Client: The target is a CENP-V/GFA domain-containing protein from Eurotiomycetes fungi, possibly just one domain of it. My binder is an 82-residue minibinder.

Target: MDTVKGSCLCSAITFSVQGAPENVMQCFCTHCAKNAGAPYQYVAKFKTEQVQVSDPQDARKTYVLNDTMSGSDKHKVFCGVCGCTLWTIPMRHGGTHYVVRTALIDNG

Starting binder: VSFIREFERKYSRFATALNAALREVNPFIKLILPYLAEDSELIIEIYVKASEEEIKEFRKIVEKLAKIYGIFDYILEIKQLN

In silico complex, binder last:
Amino acid sequence: MDTVKGSCLCSAITFSVQGAPENVMQCFCTHCAKNAGAPYQYVAKFKTEQVQVSDPQDARKTYVLNDTMSGSDKHKVFCGVCGCTLWTIPMRHGGTHYVVRTALIDNG
Amino acid sequence: VSFIREFERKYSRFATALNAALREVNPFIKLILPYLAEDSELIIEIYVKASEEEIKEFRKIVEKLAKIYGIFDYILEIKQLN
């Protein structure tokens, strides 16, 4: 079983991911650019059961995006200590996936 | 080699060059490149409000850059915004 780990900038929130994502995406849209502070964002789509989160300080914060092309909310999850964006959760199917910023995943 | 790093190695330079080239034609395009794990399939999605002439040019740019970067297996989807 292939397991990789990651964290926010300050490591208050850590996570592990098991298995392969459904997809990886390089996205140049405006929302992704603003989230990344860059012309694009790399993300990987995982089912929630693939991701284990450790947040002993309860640092996670959520920003709700309700102006989306799909018409469904997206929950942007970030660290309240360092401000680092971790993932979005599309709510189309009740929150079945984490769309994780791949830059936060340690590979090695 | 992880699937995430495979995308970065194989497609990142192409995606960056493609975005720049498409925006020379129309600076309002939105480019998204999903790489699907099931079949290792690259999809090139271009969202744009553009003329038929611009759309023809986008197709030529994709074909040209894909050849330069050695990318031969992809699906191009141009999604016209009305």

What is the site like?

Consultant: It centres on the target strand from E22 to C27 and the loop residues F28 and C29. The binder's first strand pairs with this stretch through backbone hydrogen bonds, while its first helix covers target V24, F28, Y42, A44 and T102. All structures and binding effects here are computed and would need testing by experiment.

Client: Each step changes the parent, the best binder so far. Does K to A at position 30, with L to K at position 33, disrupt association?

Consultant: Yes, association is predicted to be severely disrupted, with no reliable pose. In the parent's first strand, K30 touches target C29, and L33 rests on target F28 while pairing with Q26. Burying a charge at 33 may be costly, though the shortened side chain at 30 could also contribute.

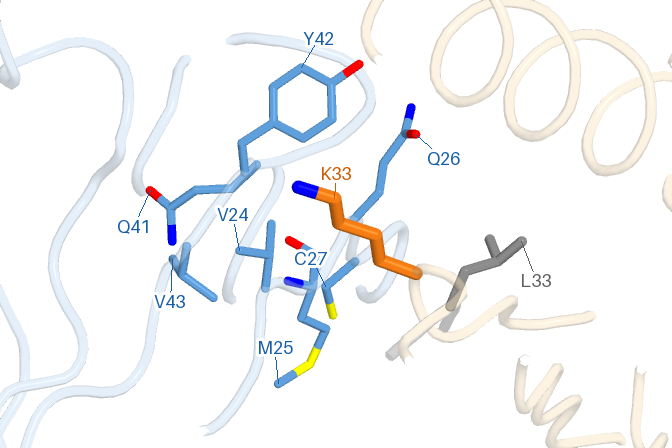
L to K at position 33, overlaid on the parent's pose near target Q26 and Y42, with old side chains gray, new ones orange and target residues blue. Dashes in these pictures mark polar contacts in a single prediction; the text follows the consensus of the predictions, so the two can differ.

Client: I'm tempted to drop S to T at position 2 with N to R at position 19. Would I miss a better binder?

Consultant: No, drop it; predicted binding collapses and the pose is uncertain. Both sit in the first helix, where S2 has no stable contact and N19 lies against target F28. A long, charged arginine may fit poorly there, but it isn't tested alone.

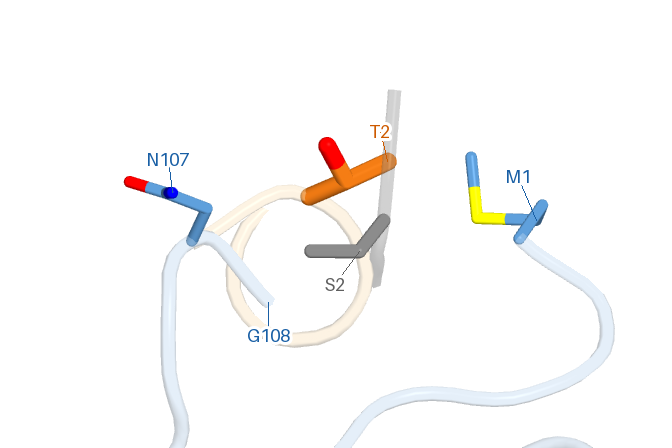
S to T at position 2, near target M1, N107 and G108.

Client: Does F to Y at position 3, with L to A at position 36, bring stronger binding?

Consultant: No; predicted binding roughly matches the parent's, so the parent stays. In the helix, Y3 keeps target V24 but loses N23. In the strand, A36 gives up packing on N23 and makes a backbone bond with V24. Binder R5 and E8 gain hydrogen bonds to target T102 while L31 loses F28, so gains and losses may cancel.

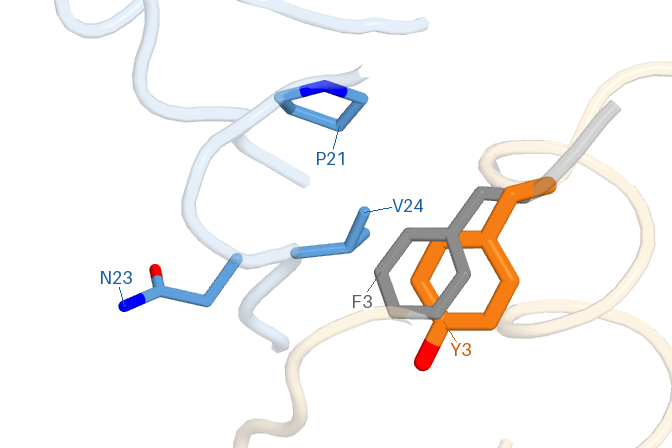
F to Y at position 3, beside target P21, N23 and V24.

Client: Is N to D at position 19, I to Q at 32 and L to E at 33 an improvement?

Consultant: No, it's a large predicted setback, without a credible pose. The parent's I32 covers target M25 and C27, while N19 and L33 flank F28. Putting polar and acidic groups against these nonpolar surfaces probably costs water contacts with little return.

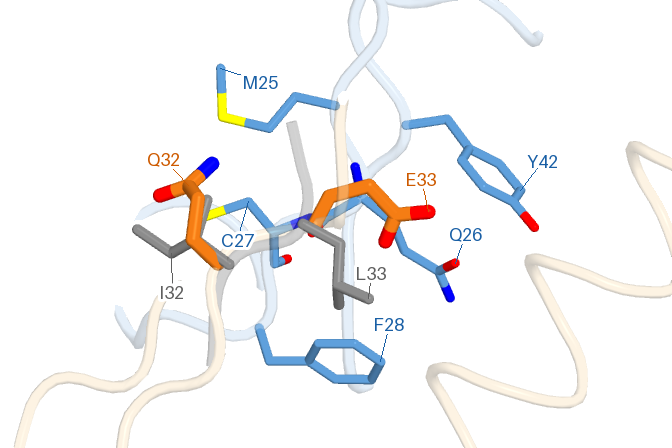
L to E at position 33 and I to Q at 32, overlaid on the parent's pose near target M25 through F28.

Client: Does I to Y at position 4, with L to F at position 33, disrupt association?

Consultant: Yes, severely, in the prediction; no dependable pose emerges. Binder I4 nestles among target V24, A44 and T102, and L33 meets F28. Aromatic rings may be too bulky at either spot or both.

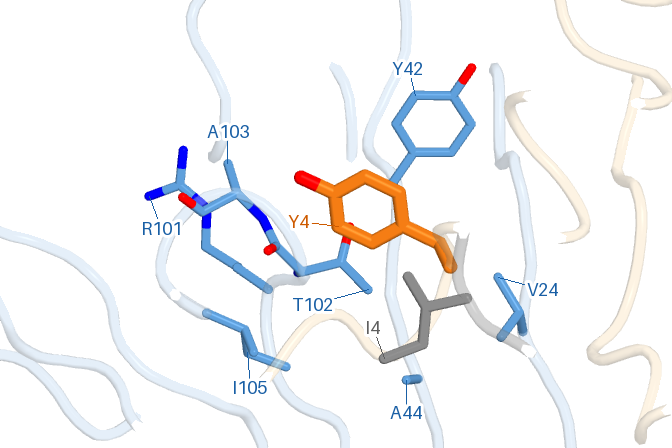
I to Y at position 4, overlaid on the parent's pose among target V24, A44 and T102.

Client: Would dropping N to Q at position 19 with Y to M at position 35 mean missing a better binder?

Consultant: No, drop it; predicted binding declines. Q19 still touches target F28, and M35 keeps the strand's backbone bond to target V24. The contacts don't explain the decline.

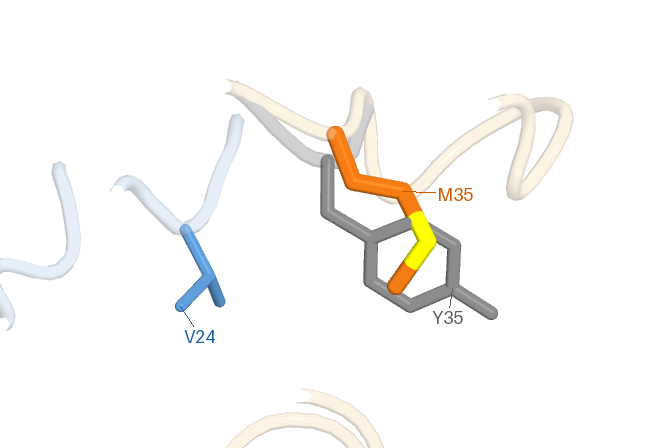
Y to M at position 35, beside target V24.

Client: Do R to K at position 5, I to V at 32 and Y to Q at 35 strengthen binding?

Consultant: No, predicted binding weakens sharply, leaving the pose unresolved. The parent's helical R5 only grazes target N107, while I32 covers M25 and C27 and Y35 pairs with V24. A smaller residue at 32 and a polar one at 35 may loosen the strand's hold.

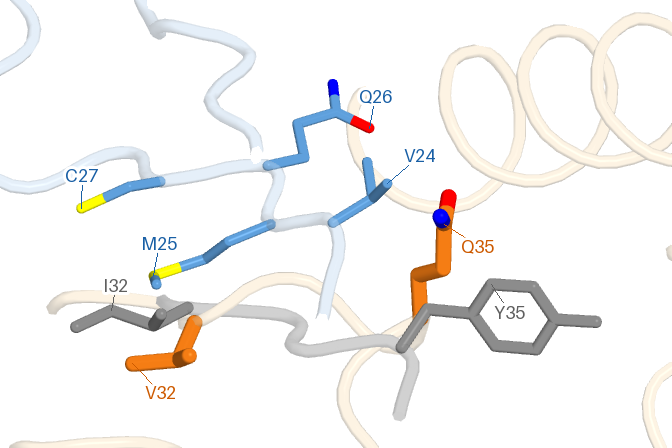
Y to Q at position 35 and I to V at 32, overlaid on the parent's pose along target V24 through C27.

Client: Is I to T at position 32, Y to N at 35 and L to F at 36 an improvement?

Consultant: No, it's predicted to be far worse, with no trustworthy pose. This alters the strand facing target N23 through C27. Threonine offers less nonpolar surface than isoleucine, and asparagine is a poor strand former, but no single cause can be picked out.

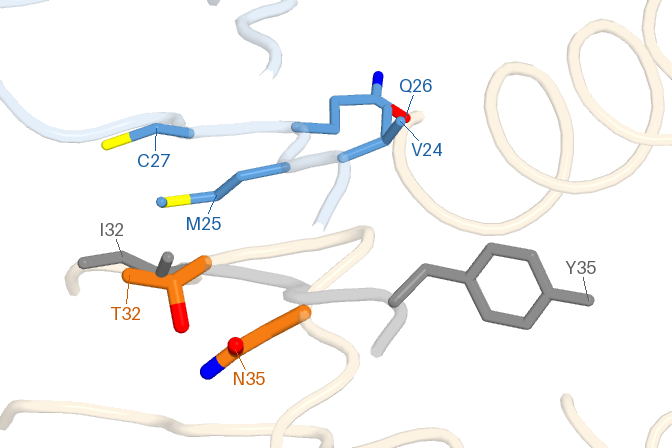
I to T at position 32 and Y to N at 35, overlaid on the parent's pose along target V24 through C27.

Client: Does I to W at position 32, with Y to A at position 35, disrupt association?

Consultant: Yes, predicted association is weaker. W32 keeps target M25 and C27 and also reaches C29 and M69. A35 retains its backbone bond to target V24, while binder F7 trades target Q26 for M25. Wider contact need not mean better fit.

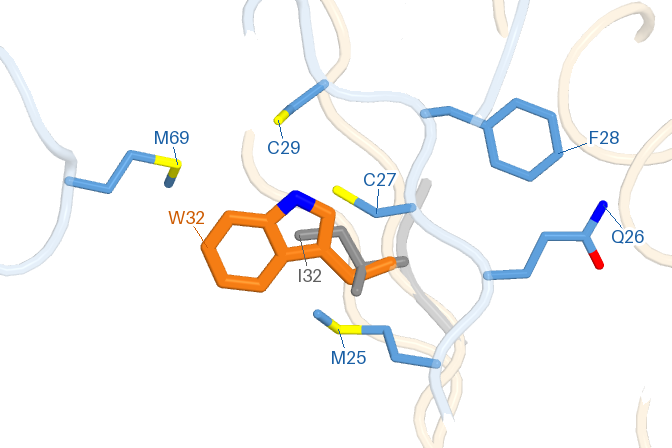
I to W at position 32, with target M25, C27, C29 and M69.

Client: I'm tempted to drop K to I at position 30 with L to V at position 33. Would I miss a better binder?

Consultant: Yes, keep it; it's predicted to bind better and becomes the parent. I30 touches target M69 as well as C29. V33 loses target F28 but still pairs with Q26, and binder S12 gains a hydrogen bond to Q26. Both new residues are beta-branched and favor strands, which may steady the pairing.

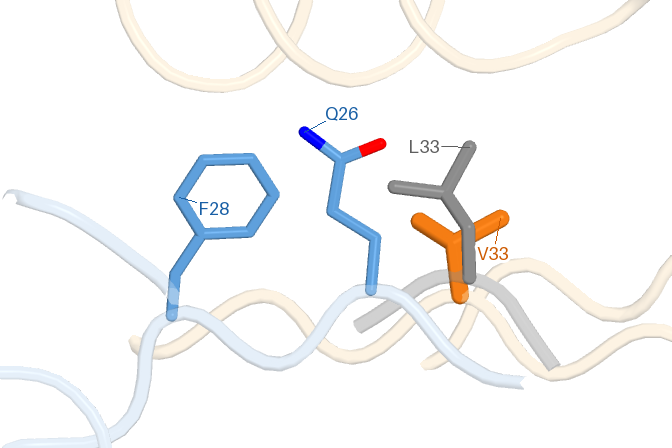
L to V at position 33, beside target Q26 and F28.

Client: Do N to D at position 19, I to D at 32 and A to F at 37 strengthen binding?

Consultant: No, predicted binding weakens. F37, in the loop after the strand, keeps its backbone bond to target E22 and adds packing on P21, N23 and V24. D19 stays on target F28, and D32 touches M25 instead of C27. Acids against nonpolar surfaces may outweigh the added packing.

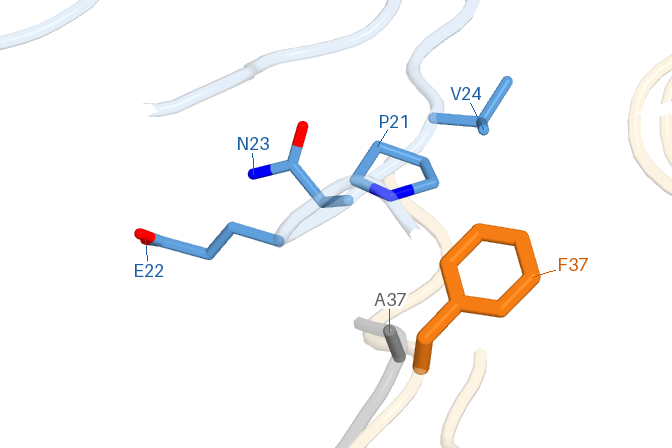
A to F at position 37, beside target P21 through V24.

Client: Is V to S at position 1, with I to Q at position 4, an improvement?

Consultant: No, it's a major predicted loss, and no convincing pose forms. The parent's terminal V1 touches target V4, and its I4 sits among target V24, A44 and T102. Both changes replace nonpolar packing with polar groups; I suspect the more enclosed position 4.

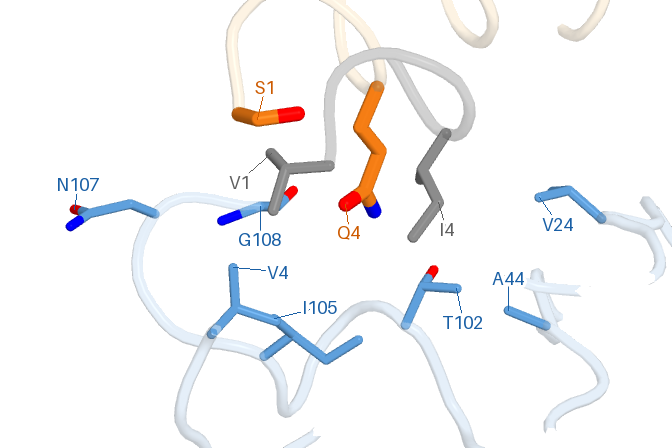
I to Q at position 4 and V to S at 1, overlaid on the parent's pose near target V4, V24, A44 and T102.

Client: Does F to Y at position 3, with N to I at position 19, disrupt association?

Consultant: Yes, association is predicted to weaken. Y3 shifts from target N23 and V24 to A20 and P21. I19 stays on target F28, but binder S12 and T16 lose their hydrogen bonds to Q26, suggesting the helix sits differently. Tyrosine at 3 appears earlier in a neutral variant, which casts some suspicion on position 19.

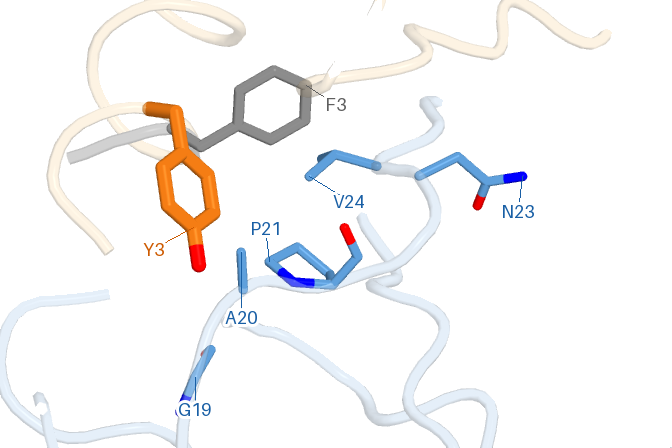
F to Y at position 3, near target A20, P21, N23 and V24.

Client: Would dropping P to M at position 34 with E to R at position 38 mean missing a better binder?

Consultant: No, it's predicted to bind about the same, so the parent stays. The strand's P34 only brushes target V24 and M25, whereas M34 packs against N23 and M25, without evident benefit. Loop residue 38 hardly reaches target E22 with either charge.

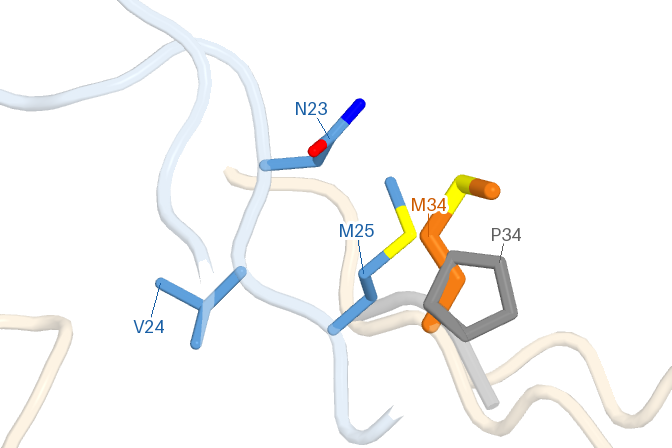
P to M at position 34, beside target N23, V24 and M25.

Client: Does N to L at position 19, with I to W at position 32, bring stronger binding?

Consultant: No, predicted binding weakens greatly. L19 remains on target F28, and W32 extends from C27 to M25 and M69. The contacts don't account for the loss, though both variants with tryptophan here fare poorly, hinting at a shape mismatch.

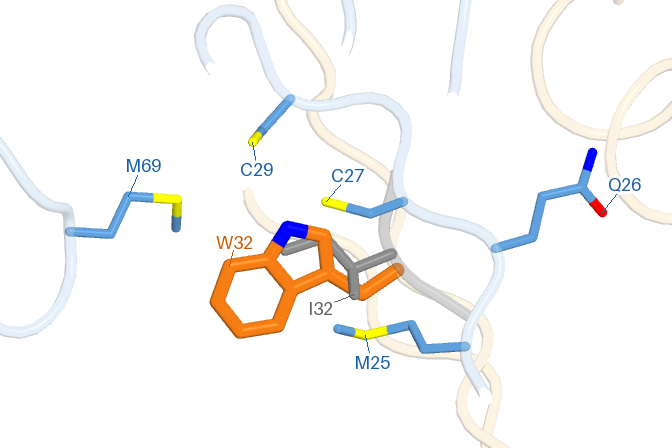
I to W at position 32, with target M25, C27 and M69.

Client: Is P to I at position 34, with Y to L at position 35, an improvement?

Consultant: Yes, a predicted improvement, and it's the new parent. I34 packs against target N23 and M25, while L35 keeps the backbone bond to V24. Binder R5 gains a bond to the backbone of target I105, though binder S12 loses its bond to Q26. Methionine at 34 touches the same residues without a gain, so isoleucine's strand preference, the leucine, or both may matter.

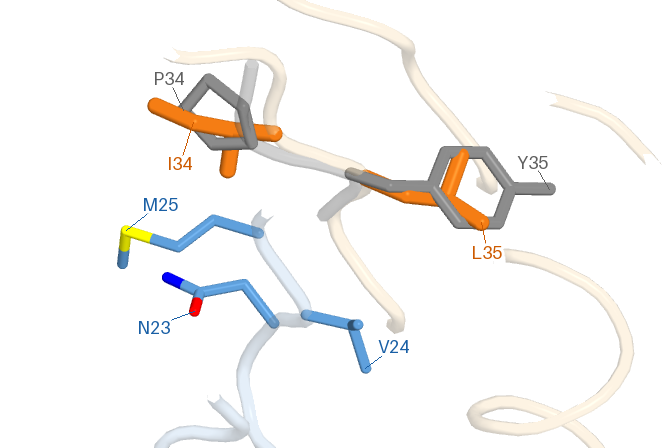
Y to L at position 35 and P to I at 34, along target N23, V24 and M25.

Client: Do V to S at position 1, S to G at 12 and I to T at 43 disrupt association?

Consultant: No, association is predicted to be promoted, and this becomes the parent. S1 loosens contact with target V4 and G108, helical G12 gives up packing and a hydrogen bond with target Y42, and position 43, in the second strand, has no lasting target contact before or after. The contacts leave the gain unexplained. Serine at 1 is tolerated here, which points to glutamine at 4 as the earlier problem.

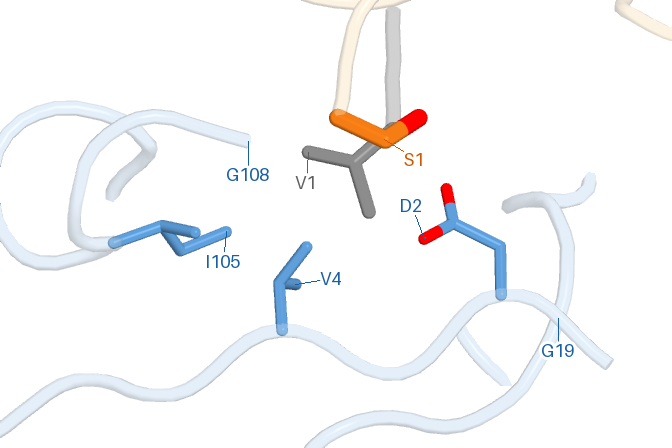
V to S at position 1, near target V4 and G108.

Client: I'm tempted to drop I to Q at position 30 with S to T at position 51. Would I miss a better binder?

Consultant: No, predicted binding is about the same, so the parent stays. Q30 still touches target C29 and adds a hydrogen bond to the backbone of target T30. Loop position 51 makes no stable contact either way. Position 30 apparently accepts a polar side chain too.

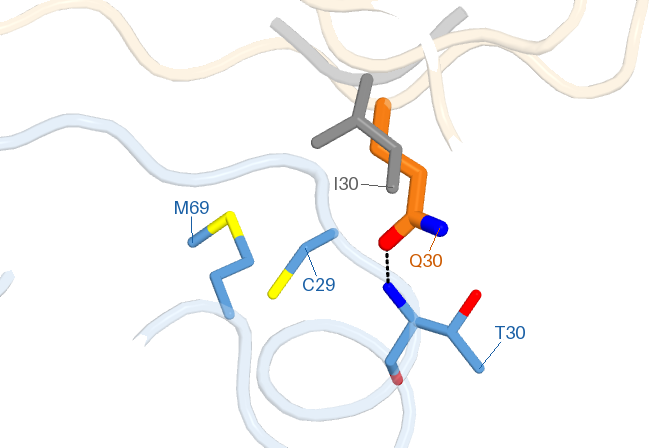
I to Q at position 30, beside target C29, T30 and M69.

Client: Which design comes out best?

Consultant: The one carrying S1, G12, I30, V33, I34, L35 and T43. Its modelled interface is confident, and it's predicted to bind far better than the start.

Final binder: SSFIREFERKYGRFATALNAALREVNPFIILIVILLAEDSELTIEIYVKASEEEIKEFRKIVEKLAKIYGIFDYILEIKQLN

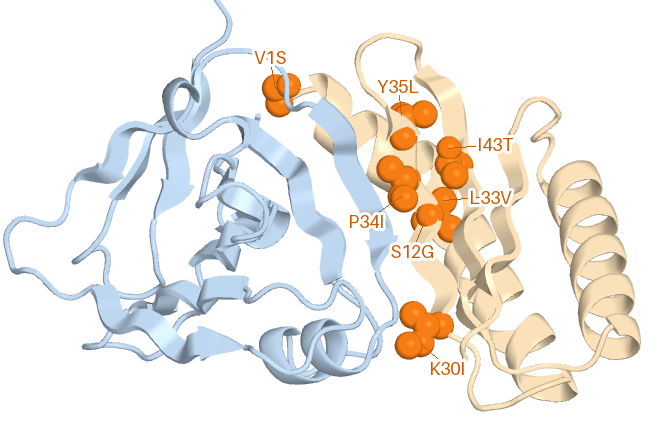
The final complex, with the target pale blue, the binder pale orange and side chains that differ from the start as orange spheres.

Client: What does this target want from a binder?

Consultant: The predictions favor a strand whose backbone at binder positions 31, 33, 35 and 37 pairs with target F28, Q26, V24 and E22. They favor aliphatic side chains along it: isoleucine at 32 and 34 around target M25, valine at 33 and leucine at 35. Position 30 accepts isoleucine or glutamine.

In the helix, they favor I4 among target V24, A44 and T102, with aromatic F3 and F7 on V24 and N19 beside F28. Binder R5 bonds to target T102 and I105, E8 to T102, and T16 to Q26.

They argue against charged or aromatic residues at 33, polar or bulky ones at 4, and replacing I32 or N19, since every such variant loses predicted binding. Those changes always come with others, so each position's individual role remains an inference.